Student: The target is mannose-6-phosphate isomerase, of the cupin superfamily: MNIQVVNFEEKFAMISELHSYKVIAQMNDCHFKLVRMKREFIWHSHPETDEVFMIIDGSMQIDLRDRTLTLKQGEMVVIPKGIEHKPSSREECKILLIEPAGTINTGNAGGNLTDVELEWI

The starting nanobody, numbered sequentially along its chain, is: QVQLQESGGGLVQSGGSLRLSCAASRNSPDFIFWGWYRQAPGNQRELVASIFLYGDTDYVDSVKGRFTISRDIAENTVYLQMNSLNPEDTAVYYCKGRSFSGGYLYSYWGKGTQVTVSS

Structure prediction before any mutation:
């Protein structure tokens, strides 16, 4: 039985690159991922799954097509499946993401692909 | 087969300049991130400069004001202009591209190009 307490501060200290997703836990089929975010990510959606954004430190915006959400430390939102969104942050923001484990698209993995960014820490 | 190919490395005197290029093969996915990394012998590979899809750039402190990352989206090519080189910049330089598909980030690495700065 490896029941481990996860400390967010300790785990974030292990993340050296912005916008790099690190998995810290799994509950059923959902991954818990940490990311350090700054500036803009891309517009995207998850057609079949909901996604949680939870702010551990700092603040961020999530643009939707019709409005902008502002989240600060201690706040969270669930982005429903199919909803296009673009996360952004002026200063570094430390985020917990919760979403189902996705399907790895091995059809695009030819050539020099070295890893899918799903590192556990 | 996705391939990234660096070029433009070589031997240069301290204070000199080099321009690195990294071209992605025609069958590459659209990248949302391009980065230059370097690895000196005995060290871990470190991020040097990056450029995101919307043009935002980032640099490690030791190269700010000396190095400039840029890209040509139509040619799927990223560049690193390296000015005022010093011996501490000697390393193998790698490019990395990232794509986002199906909810995952995928990393693609080049084979590297040697940069040697003599004193």

Tutor: Every structure and binding effect here comes from a computational prediction, not a measurement.

Student: How is affinity affected by changing the binder's threonine 57 to tryptophan, leucine 105 to methionine and serine 107 to phenylalanine?

Tutor: Predicted affinity decreases, so the starting design remains the baseline. There, binder Thr57 hydrogen-bonds through its backbone to target Arg39, Leu105 rests against target Tyr21, Phe41 and Glu117, and Ser107 hydrogen-bonds to target Thr114, Asp115 and Glu117. The candidate cannot be placed reliably, and no single substitution can be blamed.

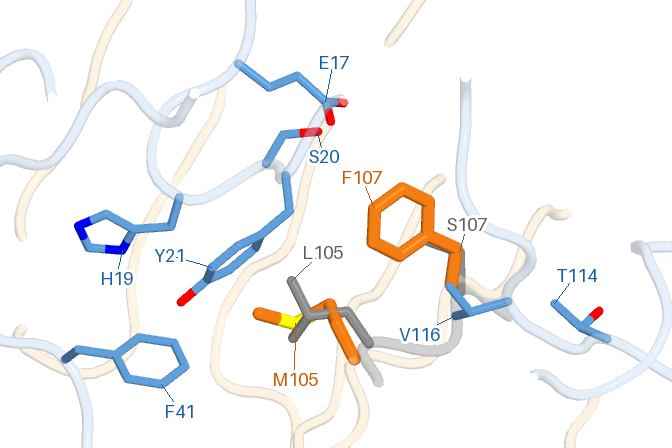
Leucine 105 to methionine and serine 107 to phenylalanine, with old side chains gray, new ones orange, and target residues including Tyr21, Phe41 and Thr114 blue. Dashes in these pictures mark polar contacts in a single prediction; only those that persist from model to model count as bonds in the text.

Student: Would leucine 105 to arginine alone make a stronger or weaker binder?

Tutor: Weaker, by prediction, with no dependable binding position. A long, charged side chain in CDR3 may sit poorly beside the target's Tyr21 and Phe41 rings, despite the nearby Glu117.

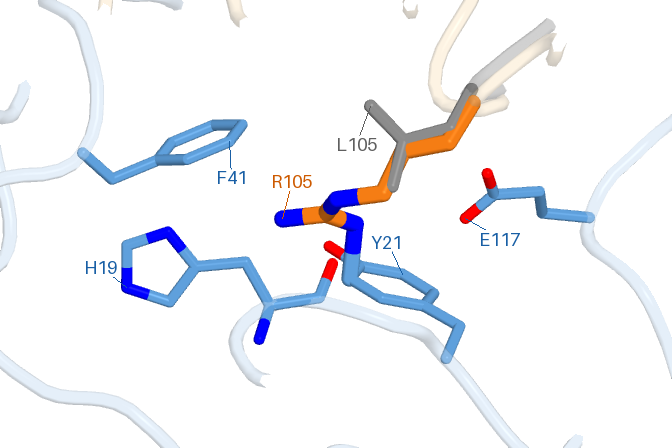
Leucine 105 to arginine, beside target His19, Tyr21, Phe41 and Glu117.

Student: What is expected from tyrosine 54 to phenylalanine, aspartate 58 to tryptophan and serine 107 to histidine?

Tutor: Binding is likely impaired. In the baseline's CDR2, Tyr54 touches target Glu40 and Ile42, and Asp58 forms a salt bridge with target Arg39. Losing that charge or crowding position 107 could hurt, but the candidate's placement is too uncertain to tell.

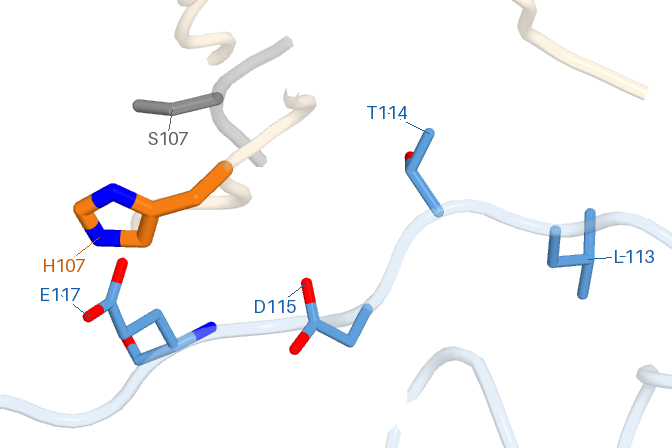
Serine 107 to histidine, beside target Leu113, Thr114, Asp115 and Glu117.

Student: What do leucine 53 to phenylalanine, glycine 102 to alanine and tyrosine 108 to leucine do to affinity?

Tutor: No discernible effect is predicted, and the baseline stays. Binder Phe53 leans on target Ile42, which leucine only grazes. Position 102 still lacks a steady contact, and either side chain at 108 meets target Leu113.

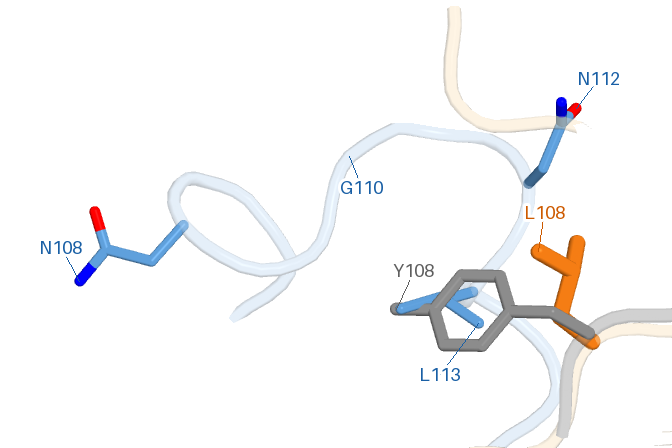
Tyrosine 108 to leucine, near target Asn112 and Leu113.

Student: Is the binder stronger or weaker with leucine 105 to glutamine?

Tutor: Stronger in the model, and this becomes the baseline. Leucine's packing against target Tyr21, Phe41 and Glu117 gives way to a hydrogen bond with the backbone of target His19. A neutral amide probably suits this spot by satisfying a polar group without adding charge. Binder Phe33, Leu47 and Lys96 also gain packing against target Glu17.

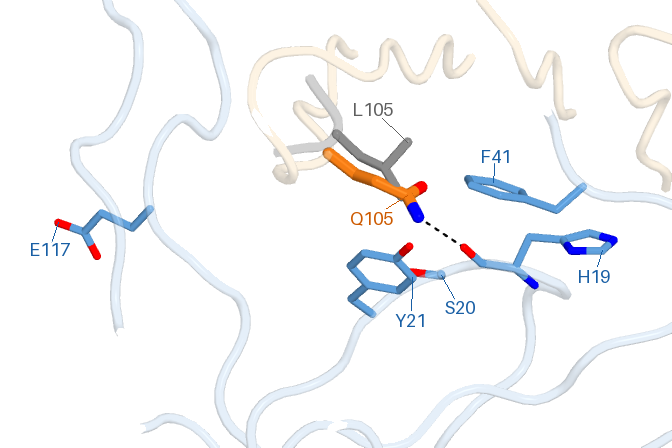
Leucine 105 to glutamine, beside target His19, Tyr21, Phe41 and Glu117.

Student: How should phenylalanine 33 to arginine compare with that baseline?

Tutor: Binding is likely to be greatly impaired. The CDR1 ring lies against target Glu17, whereas the arginine candidate has no trustworthy placement. Opposite charges look attractive, but binder Lys96 and Arg98 already adjoin that glutamate, so aromatic packing may be more useful than another positive charge.

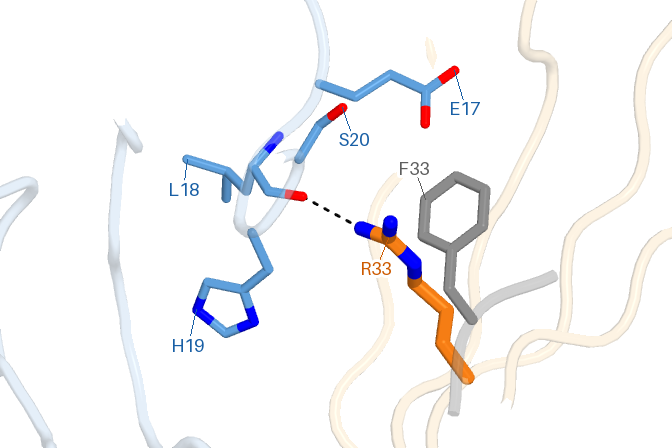
Phenylalanine 33 to arginine, beside target Glu17, Leu18, His19 and Ser20.

Student: Evaluate the effect of arginine 98 to lysine on affinity.

Tutor: Computed affinity decreases. In CDR3, Arg98 forms a salt bridge with target Glu17, hydrogen-bonds to the backbone of target Leu18 and His19, and touches the neighboring Ser20. Lysine pairs with target Glu17 and Glu117 but loses those backbone bonds, suggesting that arginine's branched tip matters beyond its charge.

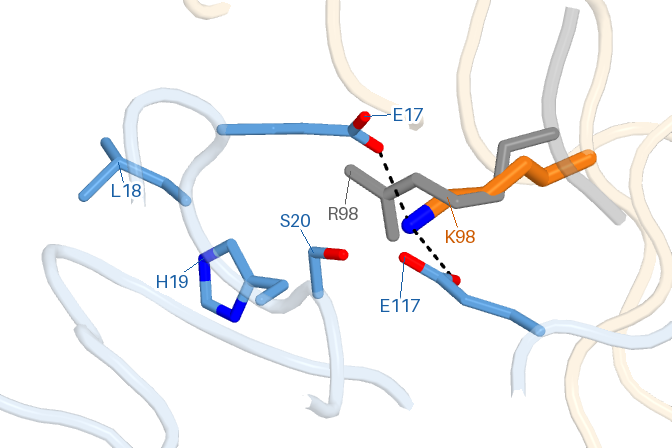
Arginine 98 to lysine, among target Glu17, Leu18, His19 and Glu117.

Student: Would phenylalanine 52 to histidine strengthen or weaken binding?

Tutor: Neither; it is predicted to be comparable, and phenylalanine stays. This CDR2 position trades target His19 and Phe41 for Leu18. Binder Leu53 gains contact with target Phe41, while binder Asp58 loses its salt bridge, so gains and losses may cancel.

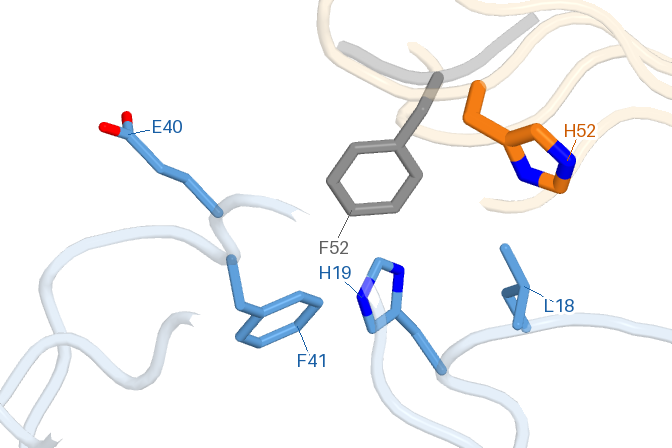
Phenylalanine 52 to histidine, beside target Leu18, His19, Glu40 and Phe41.

Student: What is the expected outcome of isoleucine 32 to leucine?

Tutor: Likely poorer binding than the baseline. Both CDR1 side chains contact target Phe41 and Ile42, although binder Phe52 loses its contact with that phenylalanine. Shape may matter, but the contacts offer little explanation.

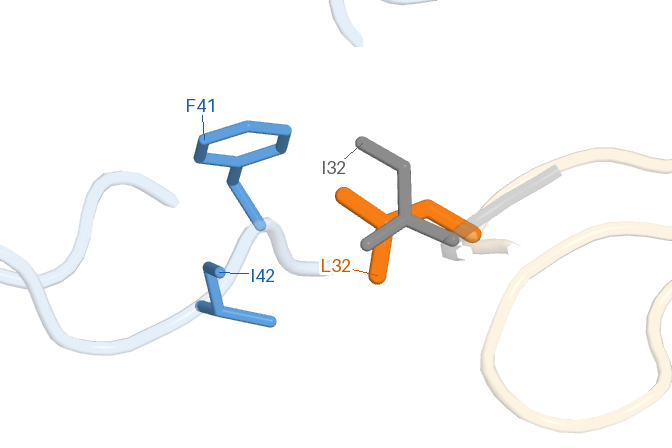
Isoleucine 32 to leucine, beside target Phe41 and Ile42.

Student: How does affinity respond to aspartate 56 to serine?

Tutor: It falls in the prediction. Binder Asp56 forms a salt bridge with target Arg39. Serine still touches that arginine and hydrogen-bonds to it, but a neutral hydroxyl apparently cannot replace the charge. Binder Arg98 also loses its bond to the backbone of target His19.

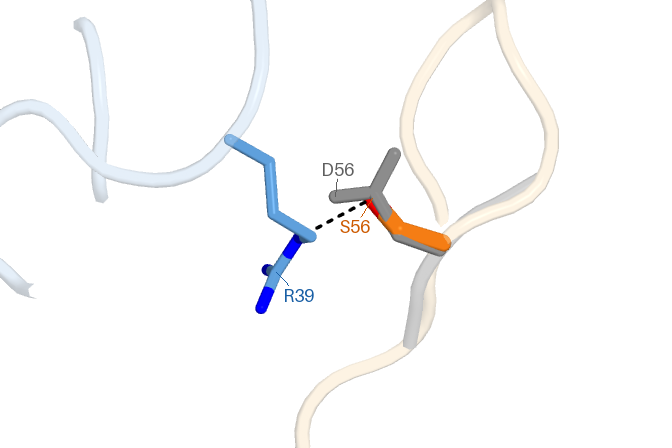
Aspartate 56 to serine, beside target Arg39.

Student: Stronger or weaker with serine 107 to threonine?

Tutor: Weaker, the model suggests, and without a reliable bound arrangement. Binder Ser107 pairs backbone to backbone with target Asp115, a close approach that may leave little room for threonine's extra methyl group.

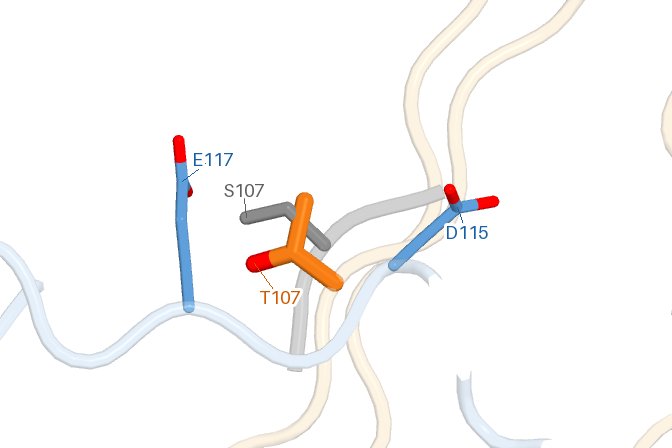
Serine 107 to threonine, beside target Asp115 and Glu117.

Student: What should I expect from isoleucine 32 to serine, arginine 98 to serine and glutamine 105 to leucine?

Tutor: Binding is likely much worse, and the candidate's position is unresolved. The substitutions remove the side chains that cover target Phe41 and Ile42, pair with target Glu17, and bond to the target backbone at Leu18 and His19. Their individual costs cannot be separated.

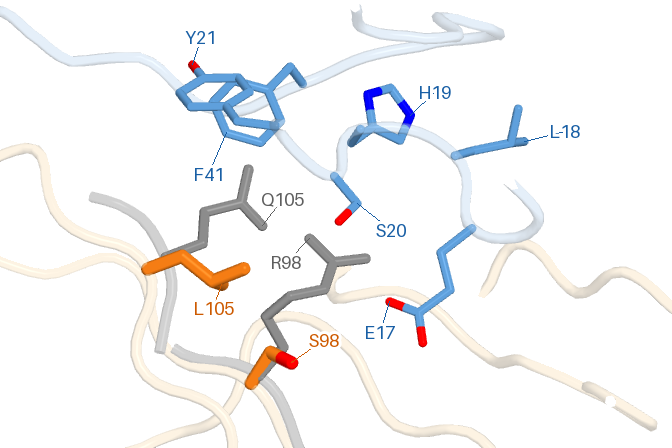
Glutamine 105 to leucine and arginine 98 to serine, overlaid on the baseline's pose near target Glu17, Leu18, His19 and Tyr21.

Student: What effect does phenylalanine 100 to methionine have on affinity?

Tutor: Predicted affinity increases, and Met100 joins Gln105 in the baseline. Like the ring it replaces, methionine contacts target Phe41, Ile42 and His44, while binder Tyr106 and Tyr108 gain packing against target Asp115. A flexible hydrophobic chain may let CDR3 settle more comfortably.

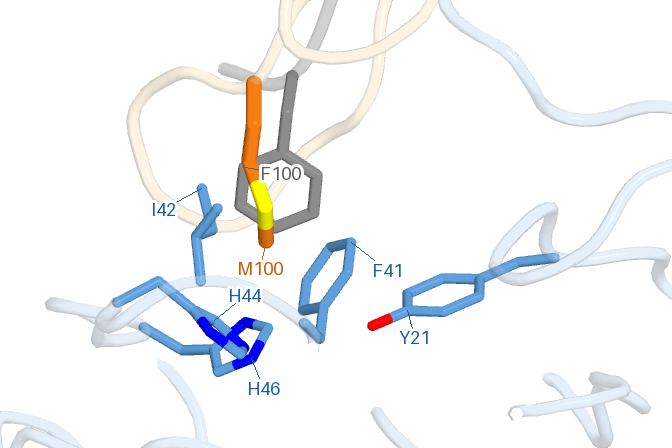
Phenylalanine 100 to methionine, among target Tyr21, Phe41, Ile42 and His44.

Student: Would you call the binder stronger or weaker with isoleucine 32 to phenylalanine, phenylalanine 33 to tryptophan and serine 107 to alanine?

Tutor: Stronger, as modelled, and all three enter the baseline. Binder Phe32 keeps the contacts with target Phe41 and Ile42, and Trp33 keeps the one with target Glu17. Binder Ala107 retains the backbone bond to target Asp115 and swaps a hydrogen bond to target Glu117 for packing. Larger rings may fill the interface better while alanine fits a tight spot, but none earns the credit alone.

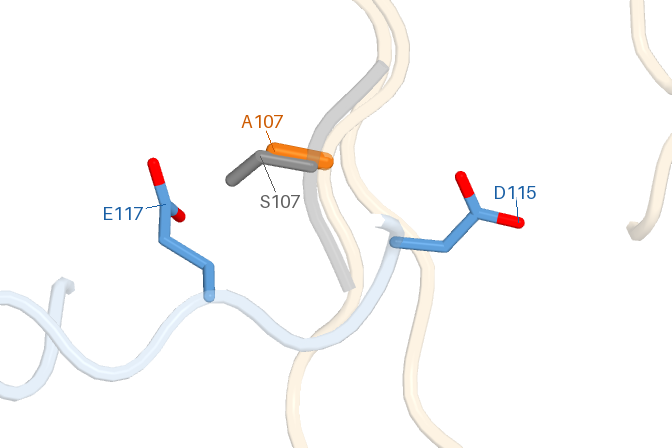
Serine 107 to alanine, beside target Asp115 and Glu117.

Student: Relative to this baseline, how should aspartate 58 to asparagine fare?

Tutor: Binding is likely to suffer badly. The salt bridge to target Arg39 disappears, and asparagine merely brushes target Leu18. Binder Phe52 also loses contact with target Ile42. Since aspartate and asparagine are similar in size, the missing charge is the probable cause.

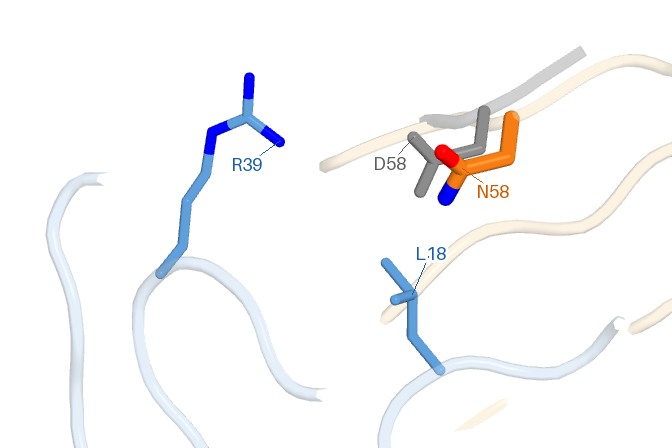
Aspartate 58 to asparagine, near target Leu18 and Arg39.

Student: What happens to affinity with phenylalanine 52 to tyrosine, leucine 53 to phenylalanine and glycine 103 to serine?

Tutor: It is computed to decrease. Binder Ser103 hydrogen-bonds to target Lys33, His46 and Thr49, whereas glycine hardly reaches the surface, and binder Phe53 settles against target Ile42. However, position 52 leaves target Glu40, Phe41 and Ile42 for Leu18 and His19. Binder Arg98 also loses its salt bridge to target Glu117, and Ala107 its backbone bond to target Asp115. These losses may outweigh the gains.

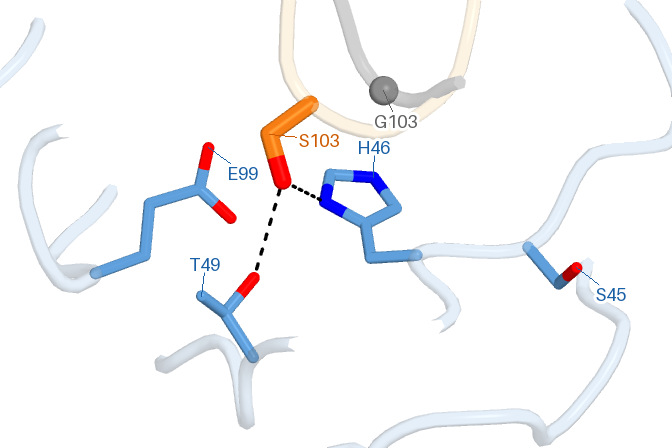
Glycine 103 to serine, near target Ser45, His46, Thr49 and Glu99.

Student: Which design comes out best overall?

Tutor: The one carrying Phe32, Trp33, Met100, Gln105 and Ala107. It is predicted to bind far better than the start, with moderate confidence in its interface: QVQLQESGGGLVQSGGSLRLSCAASRNSPDFFWWGWYRQAPGNQRELVASIFLYGDTDYVDSVKGRFTISRDIAENTVYLQMNSLNPEDTAVYYCKGRSMSGGYQYAYWGKGTQVTVSS

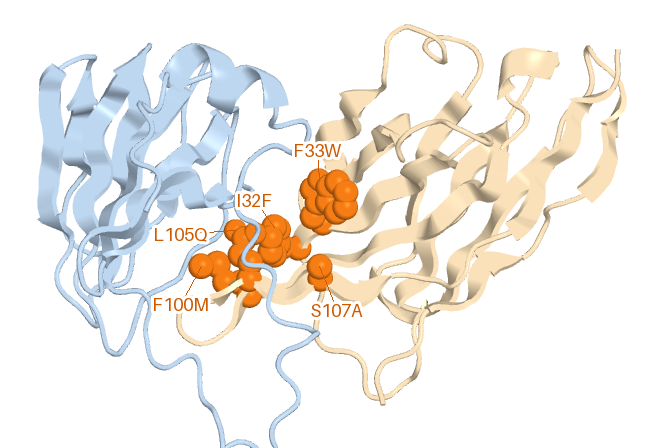
The whole final complex, with the target pale blue, the binder pale orange, and side chains that differ from the start as orange spheres.

Student: What does this target want from a binder?

Tutor: The predictions favor hydrophobic cover for the target's Phe41 and Ile42 loop, supplied by binder rings at 32, 52 and 54 and methionine at 100. Around it they favor matched charges: binder Asp56 and especially Asp58 facing target Arg39, and binder Lys96 and Arg98 facing target Glu17 and Glu117. They also prefer an aromatic residue at binder position 33, glutamine at 105 to reach the target's His19 backbone, and a small side chain at 107, where the two backbones pair.

In the binder, they argue against neutralizing either aspartate, putting arginine at 33 or 105, or enlarging 107. Even conservative substitutions, such as leucine at 32 or lysine at 98, are predicted to weaken binding.